# Side-chain changes in a minibinder against PIAS1

The starting design was a 72-residue helical minibinder against the E3 SUMO-protein ligase PIAS1 from the obscura subgroup.

Target sequence, possibly a single domain: MTNQGGVTFGFISDQHPIINDMVNSIKKMVAAHSVQKCFLVNNTFAARPDVPNIMVSLNCPVNERKIKVPCRGLACTHFLCFDAAAYLVKSLCENRWTCPLCHKWTPFHELCIDGYFLHVLQSGLLEQLDFEIKVHRNGAWSVPGREYQSISYISA

Starting design: MEEKIKKLERIMRELFAGNVELEVRLFIDNGHERFERIAKKYFPNISEEDKRELENHAMVLTVKIYDDWKAQ

Predicted structure:
Amino acid sequence: MTNQGGVTFGFISDQHPIINDMVNSIKKMVAAHSVQKCFLVNNTFAARPDVPNIMVSLNCPVNERKIKVPCRGLACTHFLCFDAAAYLVKSLCENRWTCPLCHKWTPFHELCIDGYFLHVLQSGLLEQLDFEIKVHRNGAWSVPGREYQSISYISA
Amino acid sequence: MEEKIKKLERIMRELFAGNVELEVRLFIDNGHERFERIAKKYFPNISEEDKRELENHAMVLTVKIYDDWKAQ
Repeated sequence: MTNQGGVTFGFISDQHPIINDMVNSIKKMVAAHSVQKCFLVNNTFAARPDVPNIMVSLNCPVNERKIKVPCRGLACTHFLCFDAAAYLVKSLCENRWTCPLCHKWTPFHELCIDGYFLHVLQSGLLEQLDFEIKVHRNGAWSVPGREYQSISYISA
Repeated sequence: MEEKIKKLERIMRELFAGNVELEVRLFIDNGHERFERIAKKYFPNISEEDKRELENHAMVLTVKIYDDWKAQ
């Protein structure tokens, strides 16, 4: 094992059996959607006082594919999240455990499921080609172009 | 840091040797606590910054040890 030569893990795929075990371990900790709603108000909309909603991608910033298991670090204060398996593969391959969104130290044991995005992805309101949602100041969300049929509020 | 990583690898391979599959699962499920015990016993004077970095290497080493075991 060398600092530069740790490349023996550069070939870990998201299909590697250990990745699945690690994702299942993360699933034991789900951050409440109410926490994400606070981040939405305090850290997203505070910087944008005049906009009624924002467009939010459902694609992972690590692999640019639709998030399957929505994940964040316990210390993260941003609304957006990433895919658990994608983060694990990248972090193991690079031997670097930093959040792709806020760059904070985000080791494996500080990962949790994002309860807001989990609710969205499990809602039954998304179609295969829905890669974005519109998120409103009150925490409700909708699918662009289908707002009337898809508007959803996540209650406690 | 390289010397600490080499020492950690030797320690972990010895600790896992009796049952690699079980030890890997335990480290995935409770690795932070398990690493803290290793650090306290074998790296008592490590700085907090170096300890955090070493813990990430412990996770990478866990995967490596698992893969080496499967290849046998």

Binder helix 4 lay along target F9, H16, I18, L92, N95, W97, W105 and F108. From helix 2, I28 rested against the target helix bearing I18 and M22, and D29 formed a salt bridge with target K28. All structures and binding effects here were predicted, not measured. Each design was compared with the template, the best design up to that point.

## K to V at position 64

Changing K to V at position 64 left the ranking level. K64, on helix 4, had only grazed target F9, and valine packed against that ring without evident benefit.

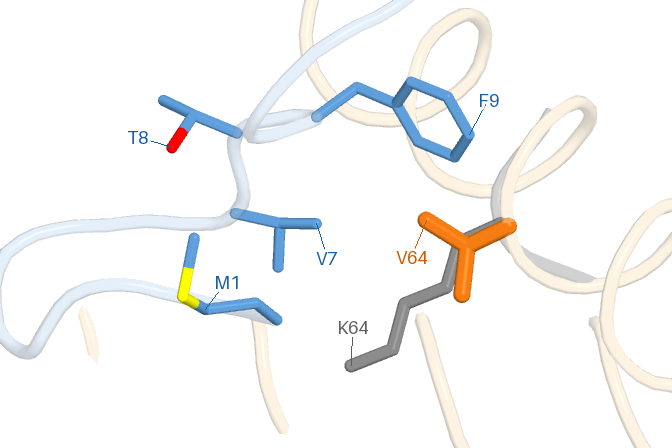
K to V at position 64 near target V7 and F9, with the old side chain gray, the new one orange and target residues blue. Dashes in these pictures mark polar contacts in a single prediction; only those that persist from model to model count as bonds in the text.

## E to Y at position 9

With E to Y at position 9, the design ranked about the same. Neither side chain made steady contact with the target from helix 1.

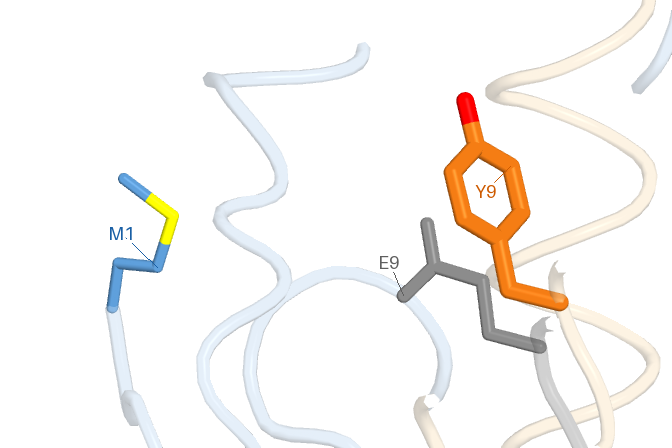
E to Y at position 9, with target M1.

## M to I at position 59

M to I at position 59 made little difference. Both residues lay against target W97 and F108, suggesting that these rings accepted either hydrophobic shape.

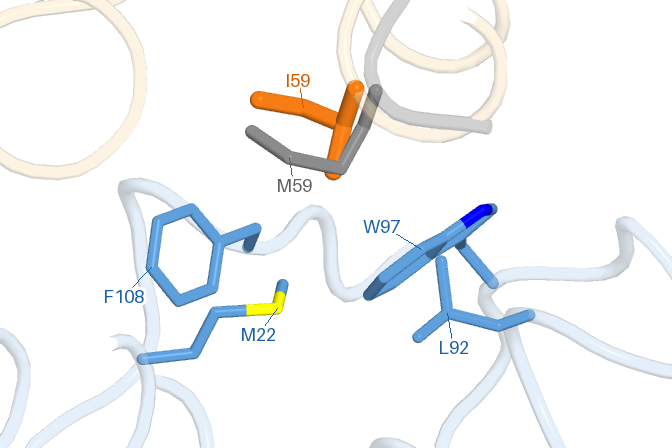
M to I at position 59, with target W97 and F108.

## Y to F at position 66

The design with Y to F at position 66 ranked alongside the template. The ring still met target H16 and I18, so the hydroxyl appeared dispensable.

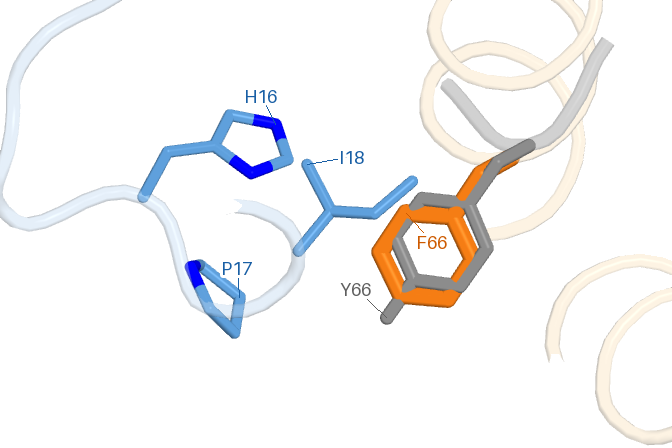
Y to F at position 66, with target H16, P17 and I18.

## N to R at position 56

N to R at position 56 ranked lower. N56, on helix 4, had sat against target W97 and W105, whereas the new design could not be placed reliably. A long, charged side chain may have fitted poorly beside these tryptophans.

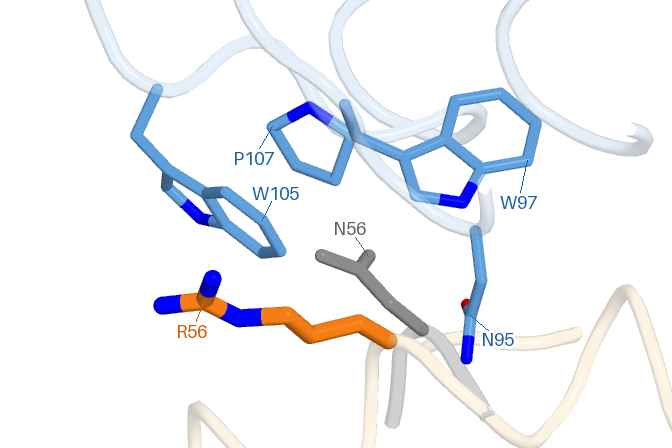
N to R at position 56, with target W97 and W105.

## I to M at position 28

Changing I to M at position 28 sent the design far lower. Isoleucine had nestled among target I18, D21, M22 and F108, and methionine gave no dependable binding geometry. Both are hydrophobic, so the compact, branched shape probably mattered.

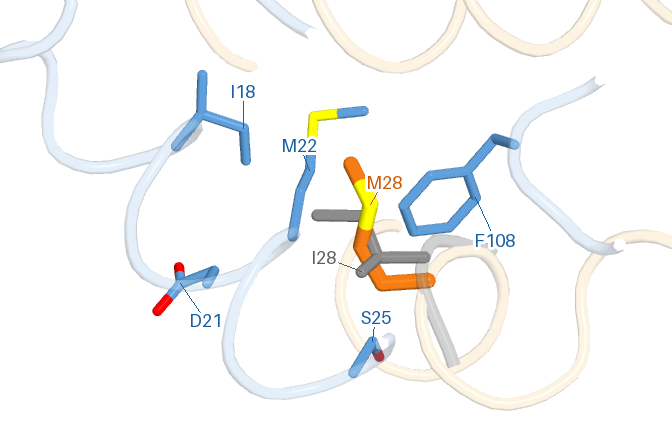
I to M at position 28, with target I18, M22 and F108.

## R to A at position 25

The ranking held steady with R to A at position 25. Alanine gave up only a marginal contact between this helix 2 position and target D21.

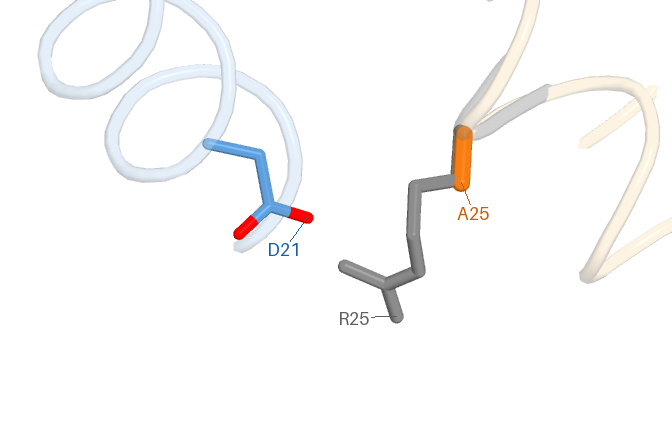
R to A at position 25, with target D21.

## N to V at position 56

N to V at position 56 roughly matched the template. Valine, much closer to asparagine in size than arginine is, preserved the packing against target W97 and W105.

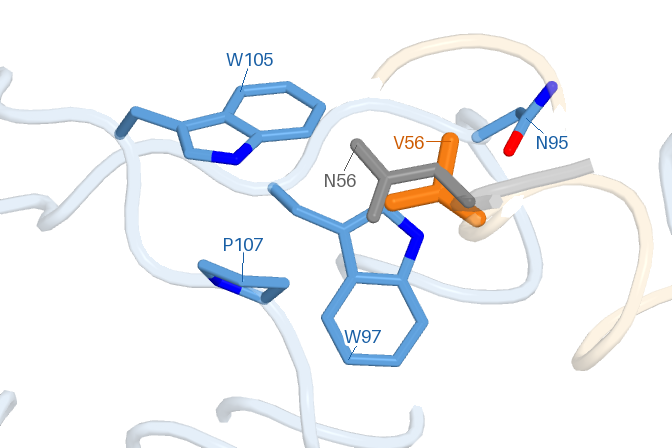
N to V at position 56, with target W97 and W105.

## E to L at position 2 and R to A at position 25

Together, E to L at position 2 and R to A at position 25 ranked about level. Leucine brushed target G6, where glutamate had made no steady contact, and alanine again lost the faint contact with target D21.

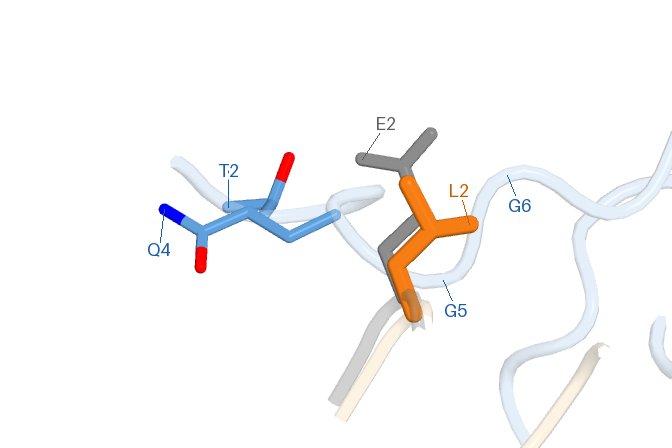
E to L at position 2, with target Q4, G5 and G6.

## V to S at position 63

With V to S at position 63, the design ranked far lower. Valine had reached from helix 4 to target F9, I18 and L92, and serine left the binder's placement uncertain. A small polar group was probably a poor match for this hydrophobic patch.

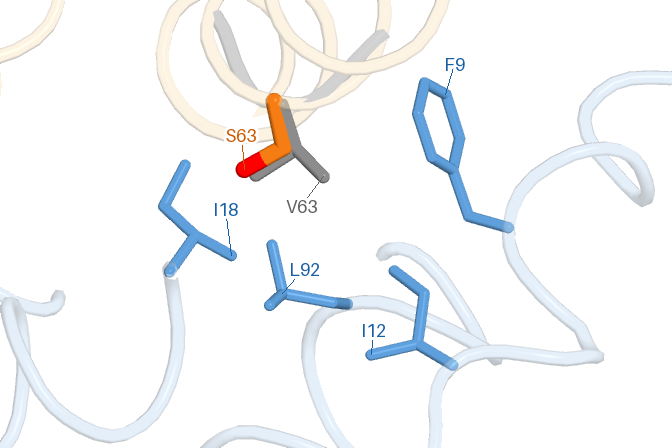
V to S at position 63, overlaid on the template's pose, with target F9, I12, I18 and L92.

## N to G at position 56

N to G at position 56 ranked higher, and this design replaced the starting one as the template. Side-chain packing on target W97 and W105 gave way to a backbone hydrogen bond to W97, while binder E55 gained a hydrogen bond to target H109. Glycine usually destabilizes helices, but here it may have allowed a closer approach, consistent with valine being neutral and arginine unfavorable.

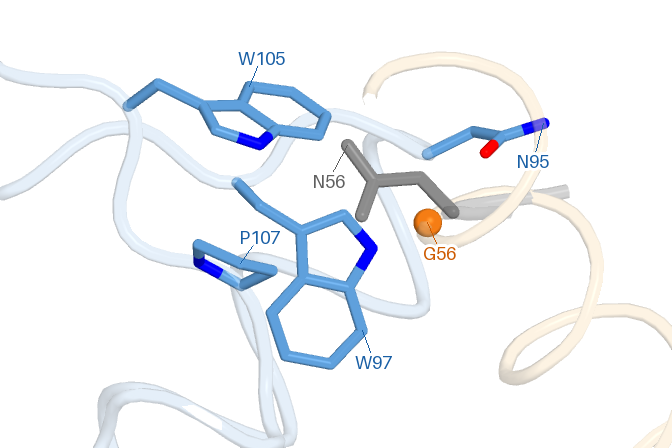
N to G at position 56, with target W97 and W105.

## R to K at position 52 and T to V at position 62

The pair R to K at position 52 and T to V at position 62 ranked higher, and both were carried forward. Lysine lay against target W105 as arginine had, and neither residue at position 62 steadily touched the target. Binder V63 gained contact with target I12. The contacts did not clearly explain the gain, and neither change was tested alone.

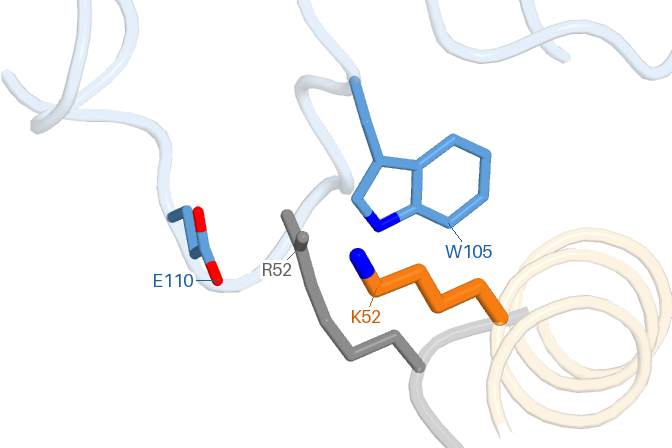
R to K at position 52, with target W105 and E110.

## H to E at position 57

H to E at position 57 brought no clear shift, and the template stayed. Glutamate kept histidine's packing and hydrogen bond with target N95 and also reached target V7. Binder G56 lost its bond to target W97, possibly offsetting the added contact.

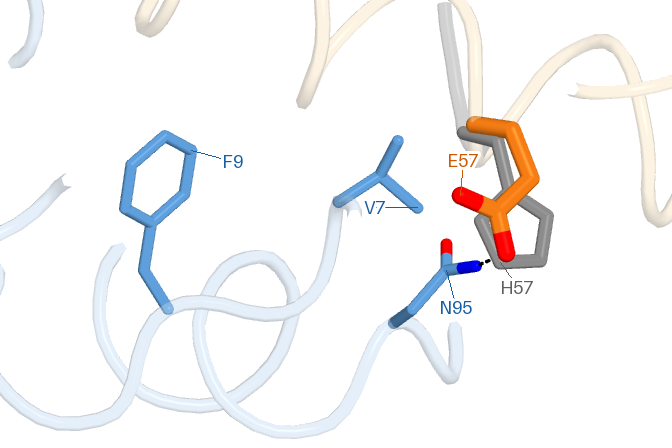
H to E at position 57, with target V7, F9 and N95.

## E to Q at position 9 and D to T at position 29

Combining E to Q at position 9 with D to T at position 29 lowered the ranking. Position 9 remained out of steady contact, while T29 lost the salt bridge to target K28 and only skimmed target S25. The lost charge pair was the likelier cause, though it was not isolated.

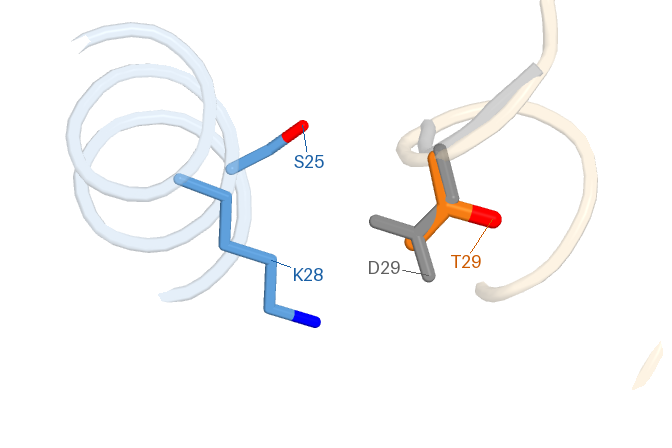
D to T at position 29, with target S25 and K28.

## I to E at position 28

I to E at position 28 ranked far lower. Isoleucine's packing and its backbone hydrogen bond to target S25 gave way to an unreliable placement. A carboxylate probably suited neither the hydrophobic target residues I18, M22 and F108 nor the acidic D21, and like methionine it lacked isoleucine's shape.

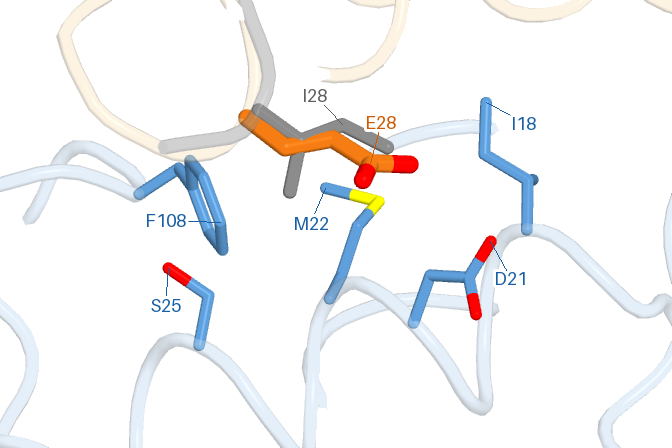
I to E at position 28, with target I18, D21, M22 and F108.

## H to T at position 57

The design with H to T at position 57 ranked higher and became the template. Threonine kept the hydrogen bond to target N95 but packed against target V7 instead. Binder V60 and L61 also reached V7, and binder V63 exchanged target I12 for F9. Glutamate had contacted V7 without benefit, so threonine's smaller size may have helped by letting the neighboring helix surface settle there.

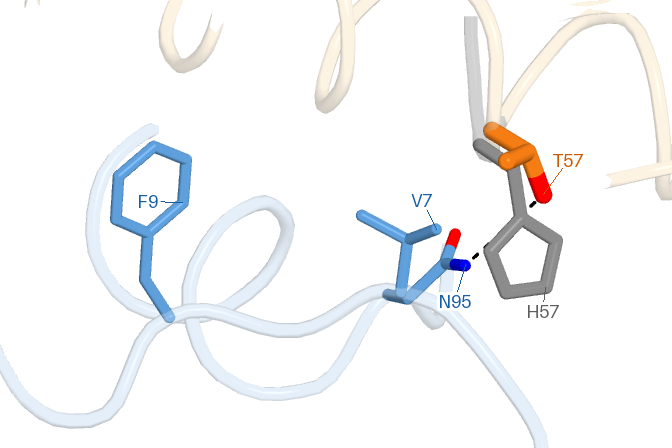
H to T at position 57, with target V7, F9 and N95.

## E to L at position 55 and L to I at position 61

E to L at position 55 with L to I at position 61 ranked about even, and neither was kept. L55 traded glancing contacts with target W105 and H109 for packing on target P107, while binder positions 60 and 61 lost target V7. Backbone hydrogen bonding to target H109 moved from binder H32 to F27 and I28. Gains and losses may have cancelled.

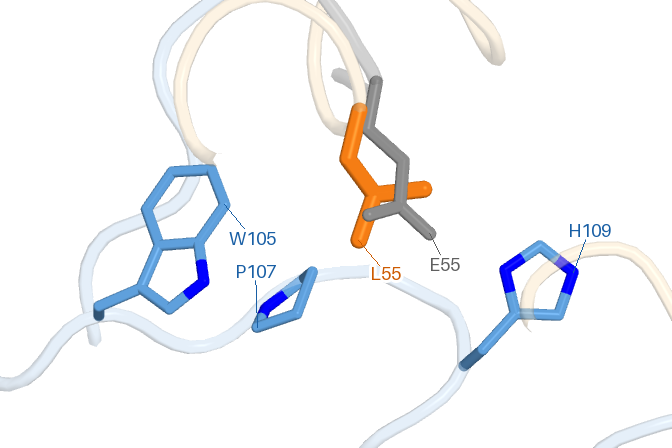
E to L at position 55, with target W105, P107 and H109.

## R to Q at position 25

R to Q at position 25 left the ranking essentially unchanged. In this template R25 formed a salt bridge with target D21, which glutamine scarcely reached. Binder D29 gained a hydrogen bond to target S25, as in several other neutral designs.

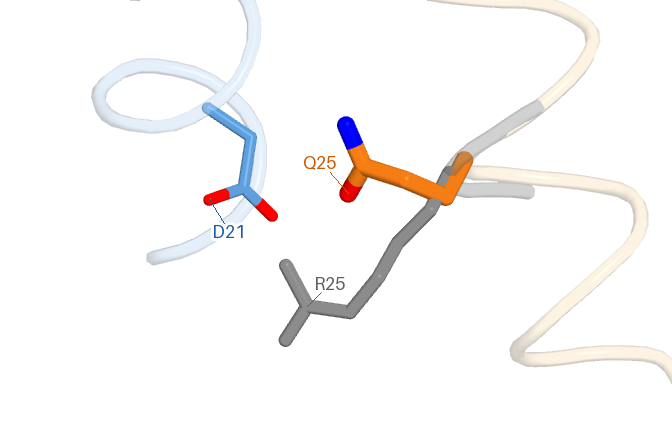
R to Q at position 25, with target D21.

## The final design and the target's preferences

The best design combined R to K at position 52, N to G at position 56, H to T at position 57 and T to V at position 62. It ranked far higher than the start, with a confidently predicted interface.

Final design: MEEKIKKLERIMRELFAGNVELEVRLFIDNGHERFERIAKKYFPNISEEDKKELEGTAMVLVVKIYDDWKAQ

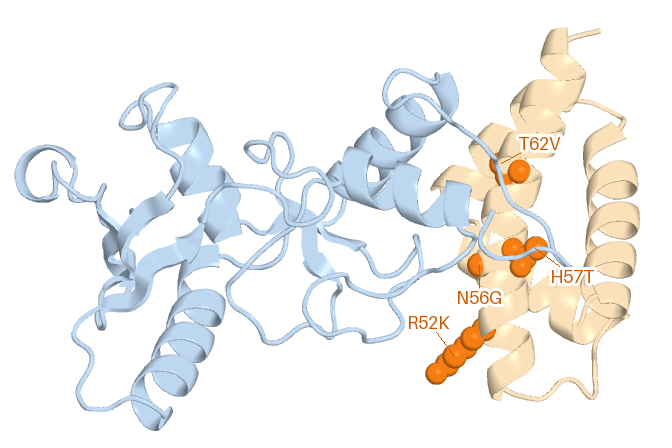
The final complex, with the target pale blue, the binder pale orange and side chains that differ from the start as orange spheres.

The predictions favored branched hydrophobic residues at binder positions 28 and 63: isoleucine against target I18, M22 and F108, and valine against target F9, I18 and L92. They also favored glycine at 56 beside target W97, a small hydrogen-bonding threonine at 57 by target N95 and V7, and probably an acid at 29 facing target K28. Binder K52 and V62 were supported only as a pair.

Binder position 59 accepted either hydrophobic residue tried, position 66 either aromatic ring, and position 25 did not need its salt bridge. The predictions argued against methionine or glutamate at 28, polar serine at 63 and bulky, charged arginine at 56.